Designing a minibinder against a bacterial cupin domain

The binder covers a surface of this cupin domain-containing protein that is built mostly from loops, including one near the N terminus, a histidine-rich stretch and the C-terminal tail. Nothing here has been tested in the laboratory: all structures and effects on binding are computed.

The target's sequence: MPIESYREVEPAPVTMAGAKDVTMRVVIGPKQGAPNFVMRVFEMQPGGHSPRHRHDYEHEIFVHRGTGEIFCDGKTYPVAPGHYAFIAPNLEHQVLNTGQEPLLFVCLIPNIE

The 68-residue starting binder: QNATLTINYKGRKITYADAPVYPDLAEARREHARLKAEQARAGSDLPEILLVEAEVDGERRYFITNPQ

Structure prediction before any mutation:
Amino acid sequence: MPIESYREVEPAPVTMAGAKDVTMRVVIGPKQGAPNFVMRVFEMQPGGHSPRHRHDYEHEIFVHRGTGEIFCDGKTYPVAPGHYAFIAPNLEHQVLNTGQEPLLFVCLIPNIE
Amino acid sequence: QNATLTINYKGRKITYADAPVYPDLAEARREHARLKAEQARAGSDLPEILLVEAEVDGERRYFITNPQ
């Protein structure tokens, strides 16, 4: 079916407590009839970050552009374009843009519905 | 003020480290409404923004989360 640029999807601010200067695009999920996974594209400005939290489902991450850090289970790992990361369930984590350019990454979660 | 917060969302535990909390329900309700309006303007593909009551050190506290 369609192949689209993620830029065609309107970004929404992630405005919950603990998030800063990050937007999310749901590019594939229930609205597209995908039953198992939700694919999101995050765009995080310099100094931005996700919430620091943990939960019983995983993240699968692929860095598209920019640089930053992923905090996971007490350790911090630098990331760059082409890096992937698996955040196992129940590990405390946070993504941070410690660079000077926007950090763009793909993040998959299971469909929690 | 910030606190560690655990919620139960659709049968799953989500624990936030260092979540901002409100001691005053009226203030929390105003911020919740503001954030919902902001999300609606952006097209509303995000999960519902929740207003959650919790007990922190024996006191009622309120916080706002958008489970991801």
């Amino acid at each position: 079916m369609p192949i689209e640029s993620y830029r065609e999807v309107e970004p929404a601010p992630v405005t919950m407590a603990g998030a800063k200067d990050v937007t999310m695009r749901v590019v594939i999920g229930p609205k597209q009839g995908a039953p198992n996974f939700v694919m999101r594209v995050f765009e995080m400005q310099p100094g931005g970050h996700s919430p620091r939290h943990r939960h019983d489902y995983e993240h699968e991450i692929f860095v598209h552009r920019g640089t930053g850090e992923i905090f996971c289970d007490g350790k911090t790992y630098p990331v760059a374009p082409g890096h992937y990361a698996f955040i196992a369930p129940n590990l405390e984590h946070q993504v941070l843009n410690t660079g000077q350019e926007p950090l763009l990454f793909v993040c998959l979660i299971p469909n929690i519905e | 003020q910030n606190a560690t917060l655990t919620i139960n969302y659709k049968g799953r535990k989500i624990t936030y480290a260092d979540a901002p909390v409100y001691p005053d329900l009226a203030e929390a309700r105003r911020e919740h409404a503001r954030l919902k309006a902001e999300q609606a303007r952006a097209g509303s593909d995000l999960p519902e923004i929740l207003l959650v009551e919790a007990e922190v050190d024996g006191e009622r506290r309120y916080f706002i989360t958008n489970p991801q």

At the outset, the binder's second strand lies along the target, with binder Thr15 and Ala17 forming backbone hydrogen bonds to target Arg54 and Arg52. Each round makes one mutation in the running best, initially the starting binder.

1. What does Arg12→Gln do in the binder's second strand? Computed binding stays about level. Arginine forms a salt bridge with target Asp56, while glutamine keeps only the packing on target Tyr57 and Ile112. The bridge seems dispensable, perhaps because water competes for both charges. The running best keeps Arg12.

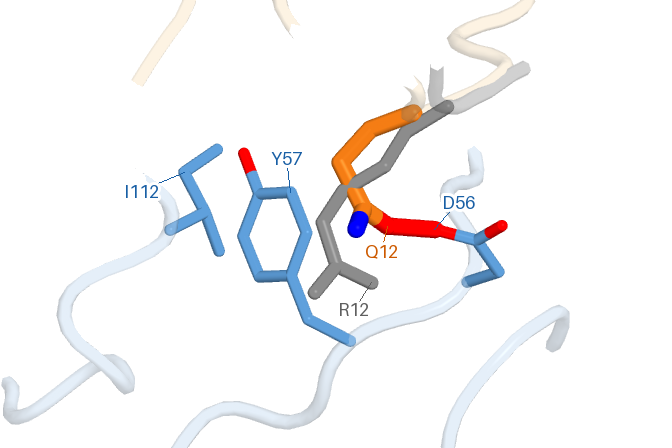
Arg12→Gln beside target Asp56, Tyr57 and Ile112, with the old side chain gray, the new one orange and target residues blue. These views use one predicted model apiece and draw its polar contacts as dashes; the description keeps to bonds found in a majority of the models.

2. How does Leu46→Thr fare in a binder loop? It is predicted to be harmless. Leucine rests on target Ala12, and the smaller threonine meets target Met24 instead, apparently an even trade. Leu46 stays.

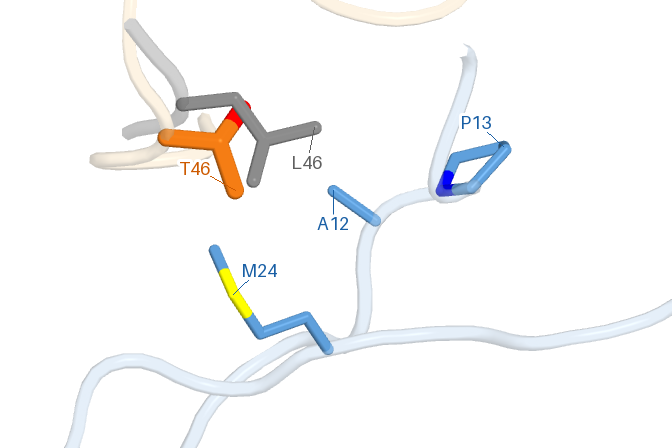
Leu46→Thr with target Ala12, Pro13 and Met24.

3. Does Glu38→Asp, in the binder's helix, make a difference? Predicted affinity hardly moves. Glutamate only grazes target Pro13, and the shorter aspartate has no lasting contact, so there is probably little to lose. The mutation is not kept.

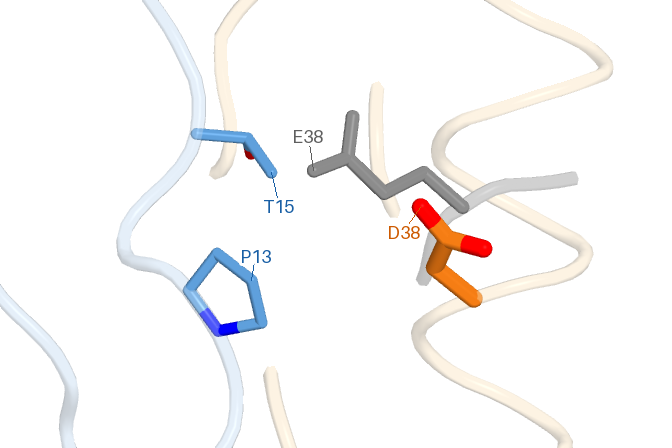
Glu38→Asp near target Pro13 and Thr15.

4. What follows from Lys10→Leu, in the loop before the second strand? Computed binding goes down. Lysine packs against target Glu113 and forms a salt bridge with it. The leucine variant cannot be placed reliably, but the likely cost is a lost charge pair, which a hydrocarbon side chain cannot replace. Lys10 remains.

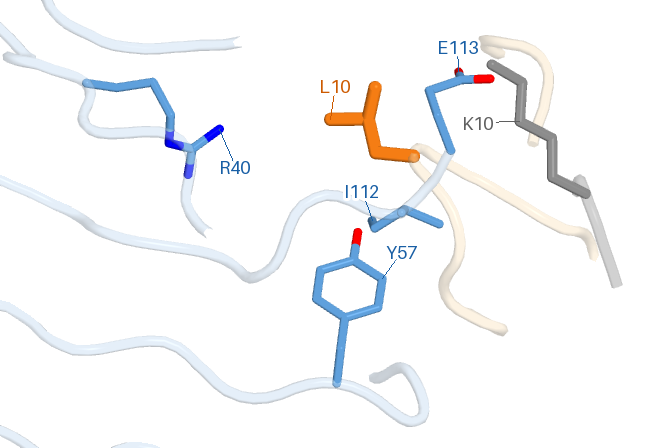
Lys10→Leu, laid onto the earlier design's pose, with target Arg40, Tyr57, Ile112 and Glu113.

5. What is the effect of Asn66→Glu, near the binder's C terminus? The modelled interaction is about as strong as before. Asparagine packs on target Met16, but the variant's pose is too uncertain to show what glutamate does. The running best is unchanged.

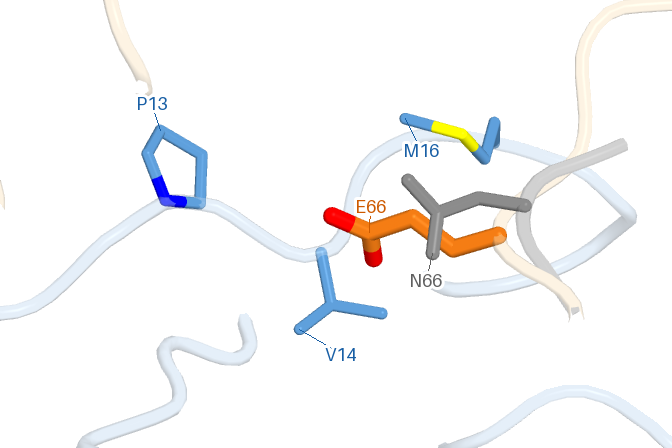
Asn66→Glu with target Pro13, Val14 and Met16.

6. And Asn66→His? This too leaves predicted affinity about the same. With no dependable pose, it is unclear whether the histidine ring takes over asparagine's contact with target Met16. Histidine is not adopted.

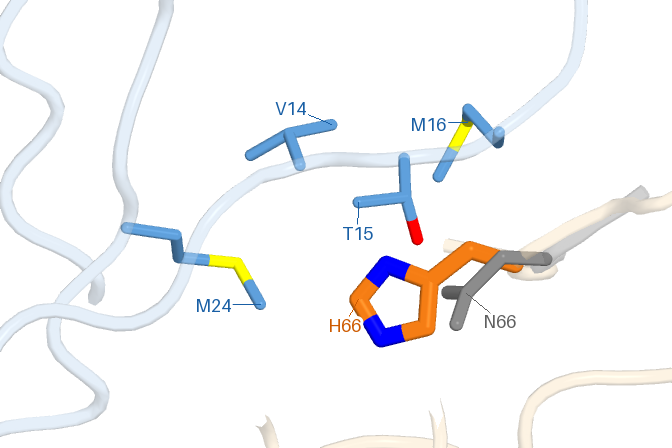
Asn66→His among target Val14, Thr15, Met16 and Met24.

7. How does the second strand take Tyr16→Phe? The mutation is predicted to be harmless. Both rings pack on target Met16, Pro51 and His53, and phenylalanine adds target Ala17, suggesting that the hydroxyl contributes little. Elsewhere, binder Pro67 gains a backbone hydrogen bond to target Tyr57, while binder Ala42 leaves target Ala12. Tyr16 stays.

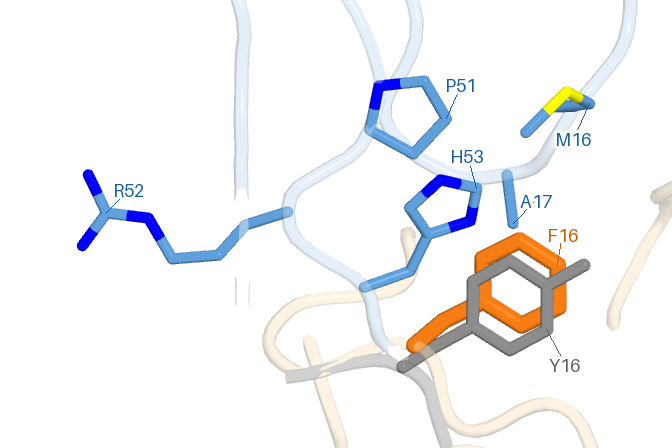
Tyr16→Phe with target Met16, Ala17, Pro51 and His53.

8. What comes of Asp45→Trp, in the loop after the helix? Computed binding shows no real change. Aspartate just brushes target Val26 and Lys31, and the variant's placement is too doubtful to say whether the large ring finds a partner. Asp45 is retained.

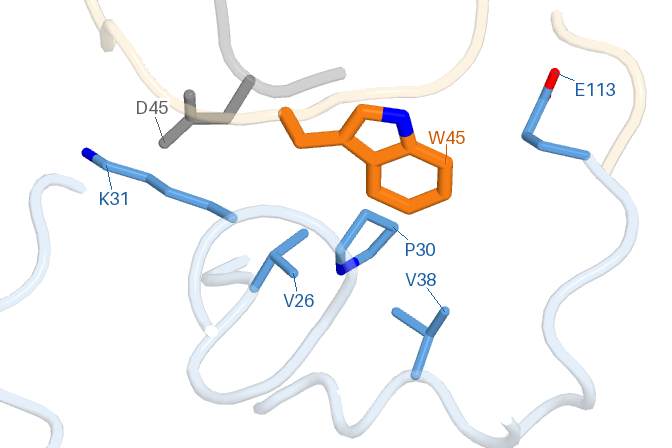
Asp45→Trp near target Val26, Pro30, Lys31 and Val38.

9. Where does Ile14→Gln, in the second strand, lead? Predicted affinity is higher, and the variant becomes the running best. Both side chains pack on target His55, and binder Arg12 loses contact with target Tyr57, so the contacts do not explain the gain. An amide may simply suit the polar, histidine-rich surroundings better.

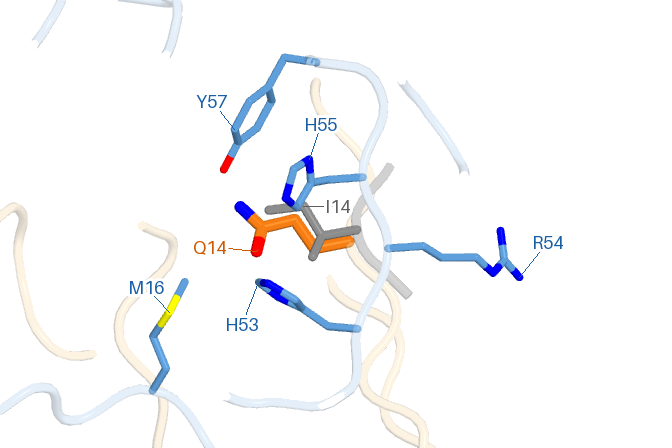
Ile14→Gln beside target His53, Arg54 and His55.

10. What happens with Gln68→Trp at the binder's C terminus? The modelled interaction gets stronger. Glutamine packs only on target Met16, whereas tryptophan lies against target Val26, Pro30, Val38, Ile112 and Glu113 and hydrogen-bonds to Glu113. Binder Tyr9 also gains a hydrogen bond to that glutamate. Covering a largely nonpolar patch with a broad ring plausibly explains the gain, and Trp68 is carried forward.

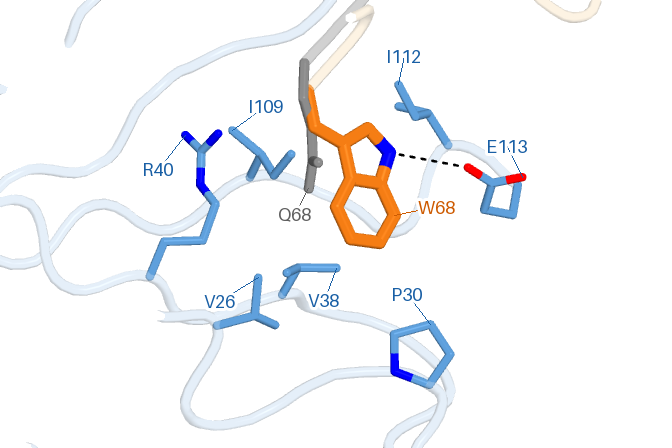
Gln68→Trp with target Val26, Pro30, Val38, Ile112 and Glu113.

11. How does Ile49→Met turn out in a binder loop? It is predicted to weaken binding. Either residue packs on target Thr15, but contacts shift elsewhere. Binder Tyr9 loses its bond to target Glu113, binder Asn66 leaves target Thr15, Trp68 exchanges target Pro30 for Met24, and binder Tyr16 gains target Met16. The branched isoleucine may hold the region steadier, and it stays.

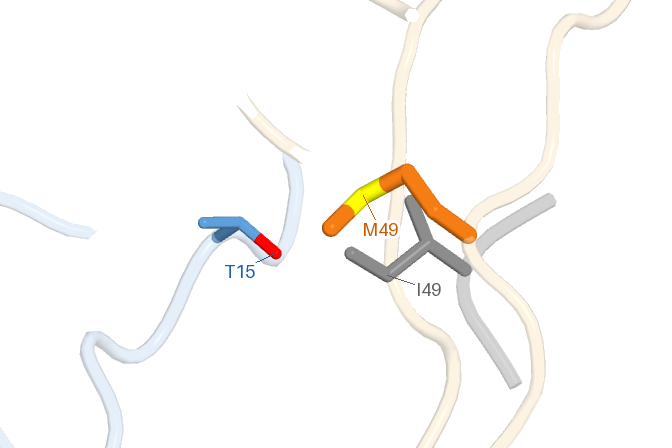
Ile49→Met next to target Thr15.

12. What about Tyr16→His in the second strand? Computed binding goes down sharply. Tyrosine packs on target Ala17, Pro51 and His53, while the histidine variant has no trustworthy pose. Since phenylalanine is tolerated in round 7, the site probably needs a larger, less polar ring than histidine offers. The running best keeps tyrosine.

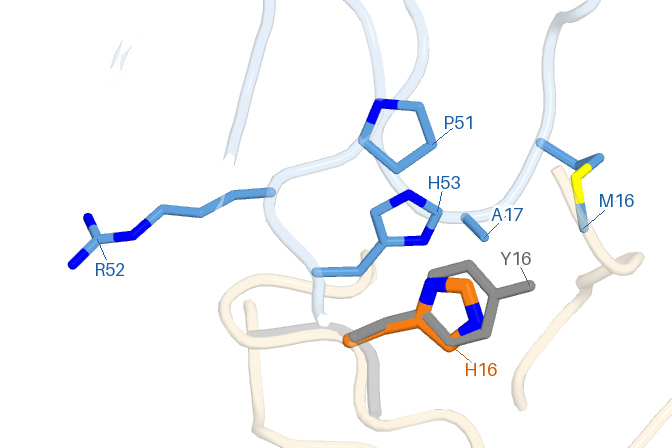
Tyr16→His with target Met16, Ala17, Pro51 and His53.

13. Does Gln39→Arg, in the helix, shift the prediction? Computed binding is essentially unchanged. Glutamine scarcely reaches target Thr15, whereas arginine hydrogen-bonds to it. Binder Asn66 gains bonds to the backbone of target Thr15 and Met16, and Trp68 meets target Arg40. However, binder Glu38, Ala42 and Ile49 all lose packing, which may cancel the gains. Gln39 remains.

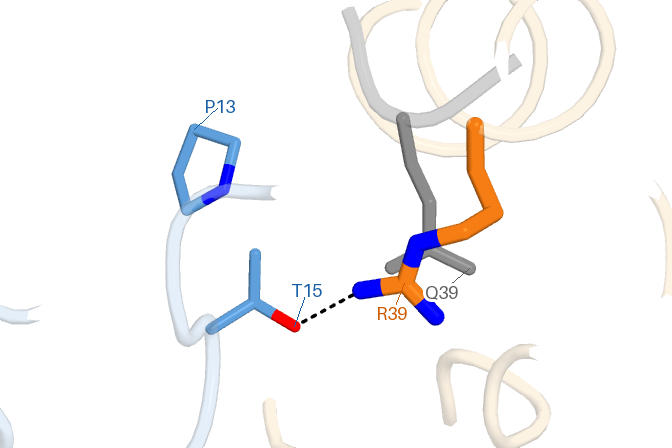
Gln39→Arg with target Pro13 and Thr15.

14. What does Ala42→Val do in the same helix? Predicted affinity holds about steady. Alanine touches target Ala12, and valine also reaches target Glu10. Meanwhile binder Asn66 loses packing on target Thr15, and Trp68 on target Pro30, perhaps offsetting the addition. Valine is not carried forward.

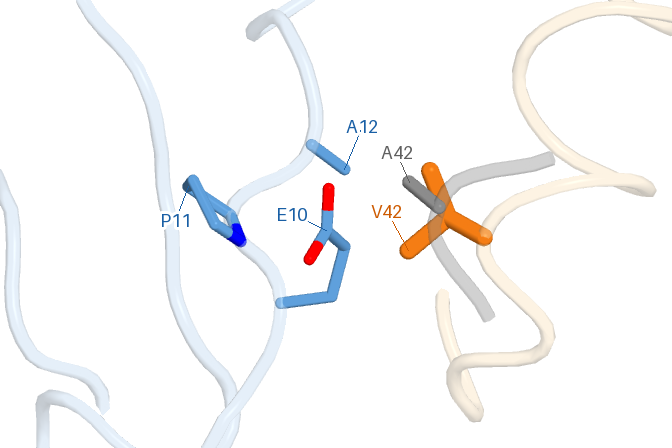
Ala42→Val against target Glu10, Pro11 and Ala12.

15. How does Asn66→Glu fare now that the binder has Gln14 and Trp68? It is predicted to be helpful, and joins the running best. Glutamate keeps asparagine's hydrogen bond to target Thr15 and its packing on target Thr15 and Met16, and adds a bond to that threonine's backbone. Trp68 gains target Arg40 but loses packing on Pro30 and Glu113, and binder Ile49 leaves target Thr15. A carboxylate accepts backbone hydrogen bonds well, but the neutral round 5 suggests that it pays only in this setting, perhaps because Trp68 anchors the tail.

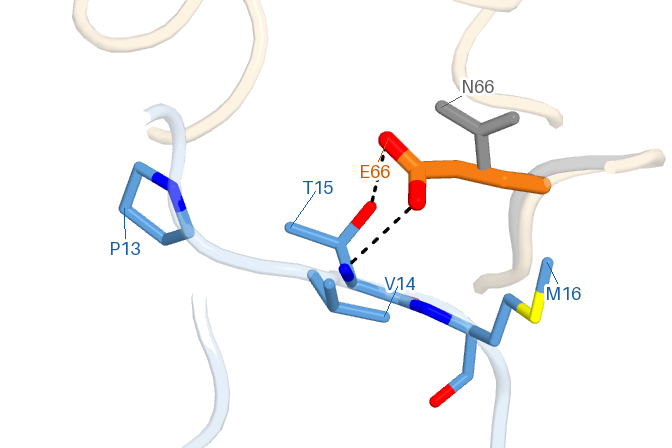
Asn66→Glu beside target Pro13, Val14, Thr15 and Met16.

16. What is the result of Ala42→Ile in the helix? Computed binding goes up, so Ile42 is kept. Isoleucine extends alanine's contact with target Ala12 to Glu10, and binder Arg41 gains a salt bridge to that glutamate. Valine reaches the same residues without benefit in round 14, so the difference may lie in the extra carbon, the new bridge or the presence of binder Glu66.

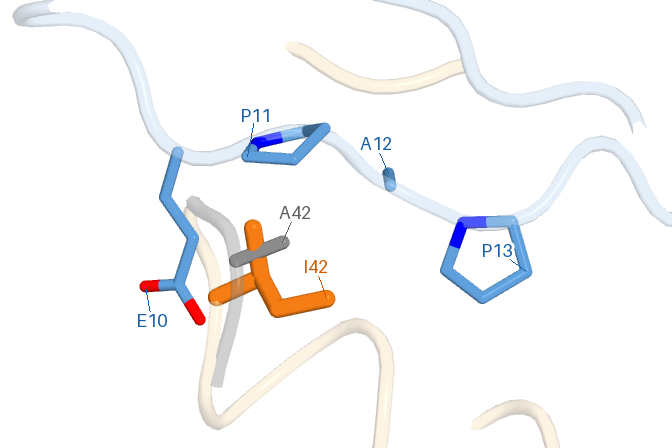
Ala42→Ile with target Glu10, Pro11, Ala12 and Pro13.

17. What does Glu66→Arg do in the binder's tail? The modelled interaction gets much weaker. Glutamate packs on target Thr15 and Met16 and hydrogen-bonds to the backbone of both and to the threonine side chain. The arginine variant has no reliable pose, but a bulky, positive hydrogen-bond donor is unlikely to replace an acceptor there. Glu66 stays.

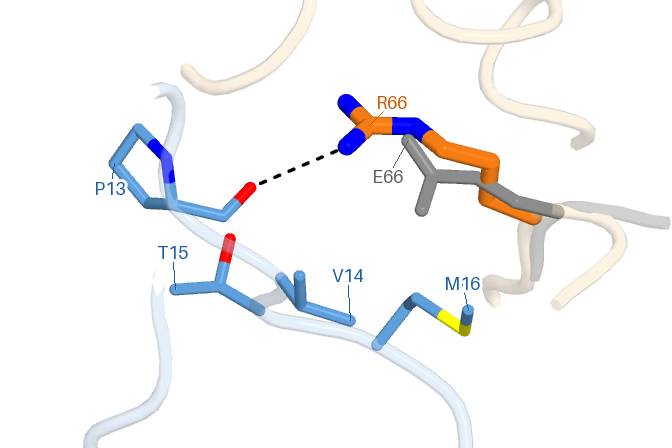
Glu66→Arg near target Val14, Thr15 and Met16.

18. How does the loop mutation Ile49→Gln fare? Predicted affinity is lower. Isoleucine makes only glancing contact with target Thr15, while glutamine hydrogen-bonds to it, so the contacts do not account for the loss. Methionine is also predicted to be harmful here, hinting that isoleucine supports the binder's own shape. Ile49 is retained.

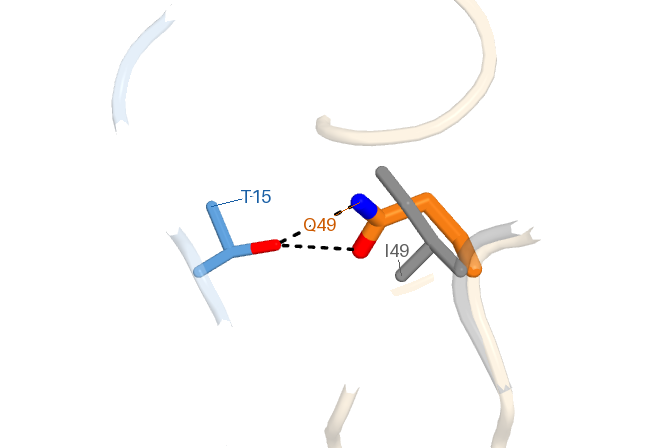
Ile49→Gln beside target Thr15.

The overall best comes from round 16 and carries Ile14→Gln, Ala42→Ile, Asn66→Glu and Gln68→Trp. Its interface is modelled with confidence, and its predicted binding is far stronger than the starting binder's.

Its sequence: QNATLTINYKGRKQTYADAPVYPDLAEARREHARLKAEQARIGSDLPEILLVEAEVDGERRYFITEPW

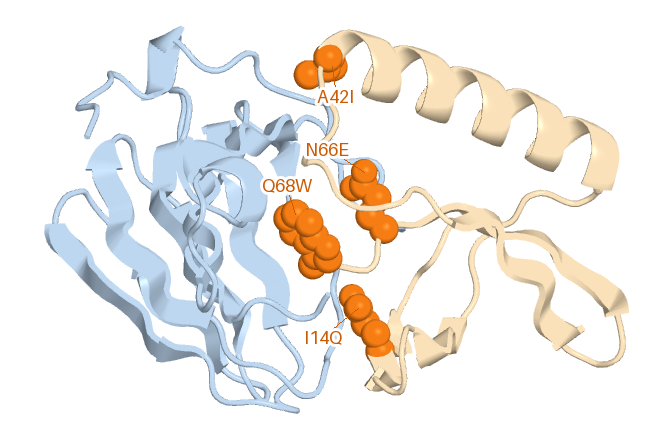
The whole final complex, with the target pale blue, the binder pale orange and the side chains that differ from the start as orange spheres.

For this target, the predictions favor a binder strand paired with target Arg52 and Arg54. That strand does best with tyrosine or phenylalanine at position 16, against target Pro51 and His53, and glutamine at 14, which in the final model hydrogen-bonds to His53. In the binder's tail, they favor tryptophan at 68, finally resting on target Val26, Val38, Arg40, Ile109 and Ile112, and, with Gln14 and Trp68 present, glutamate at 66 to accept hydrogen bonds from target Thr15 and Met16. They also favor lysine at binder position 10 opposite target Glu113, and isoleucine at 42 over target Glu10 and Ala12.

Binder positions 12, 38, 39, 45 and 46 appear indifferent to the replacements tried. The predictions argue most strongly against histidine at 16 and arginine at 66, and also against leucine at 10 and methionine or glutamine at 49.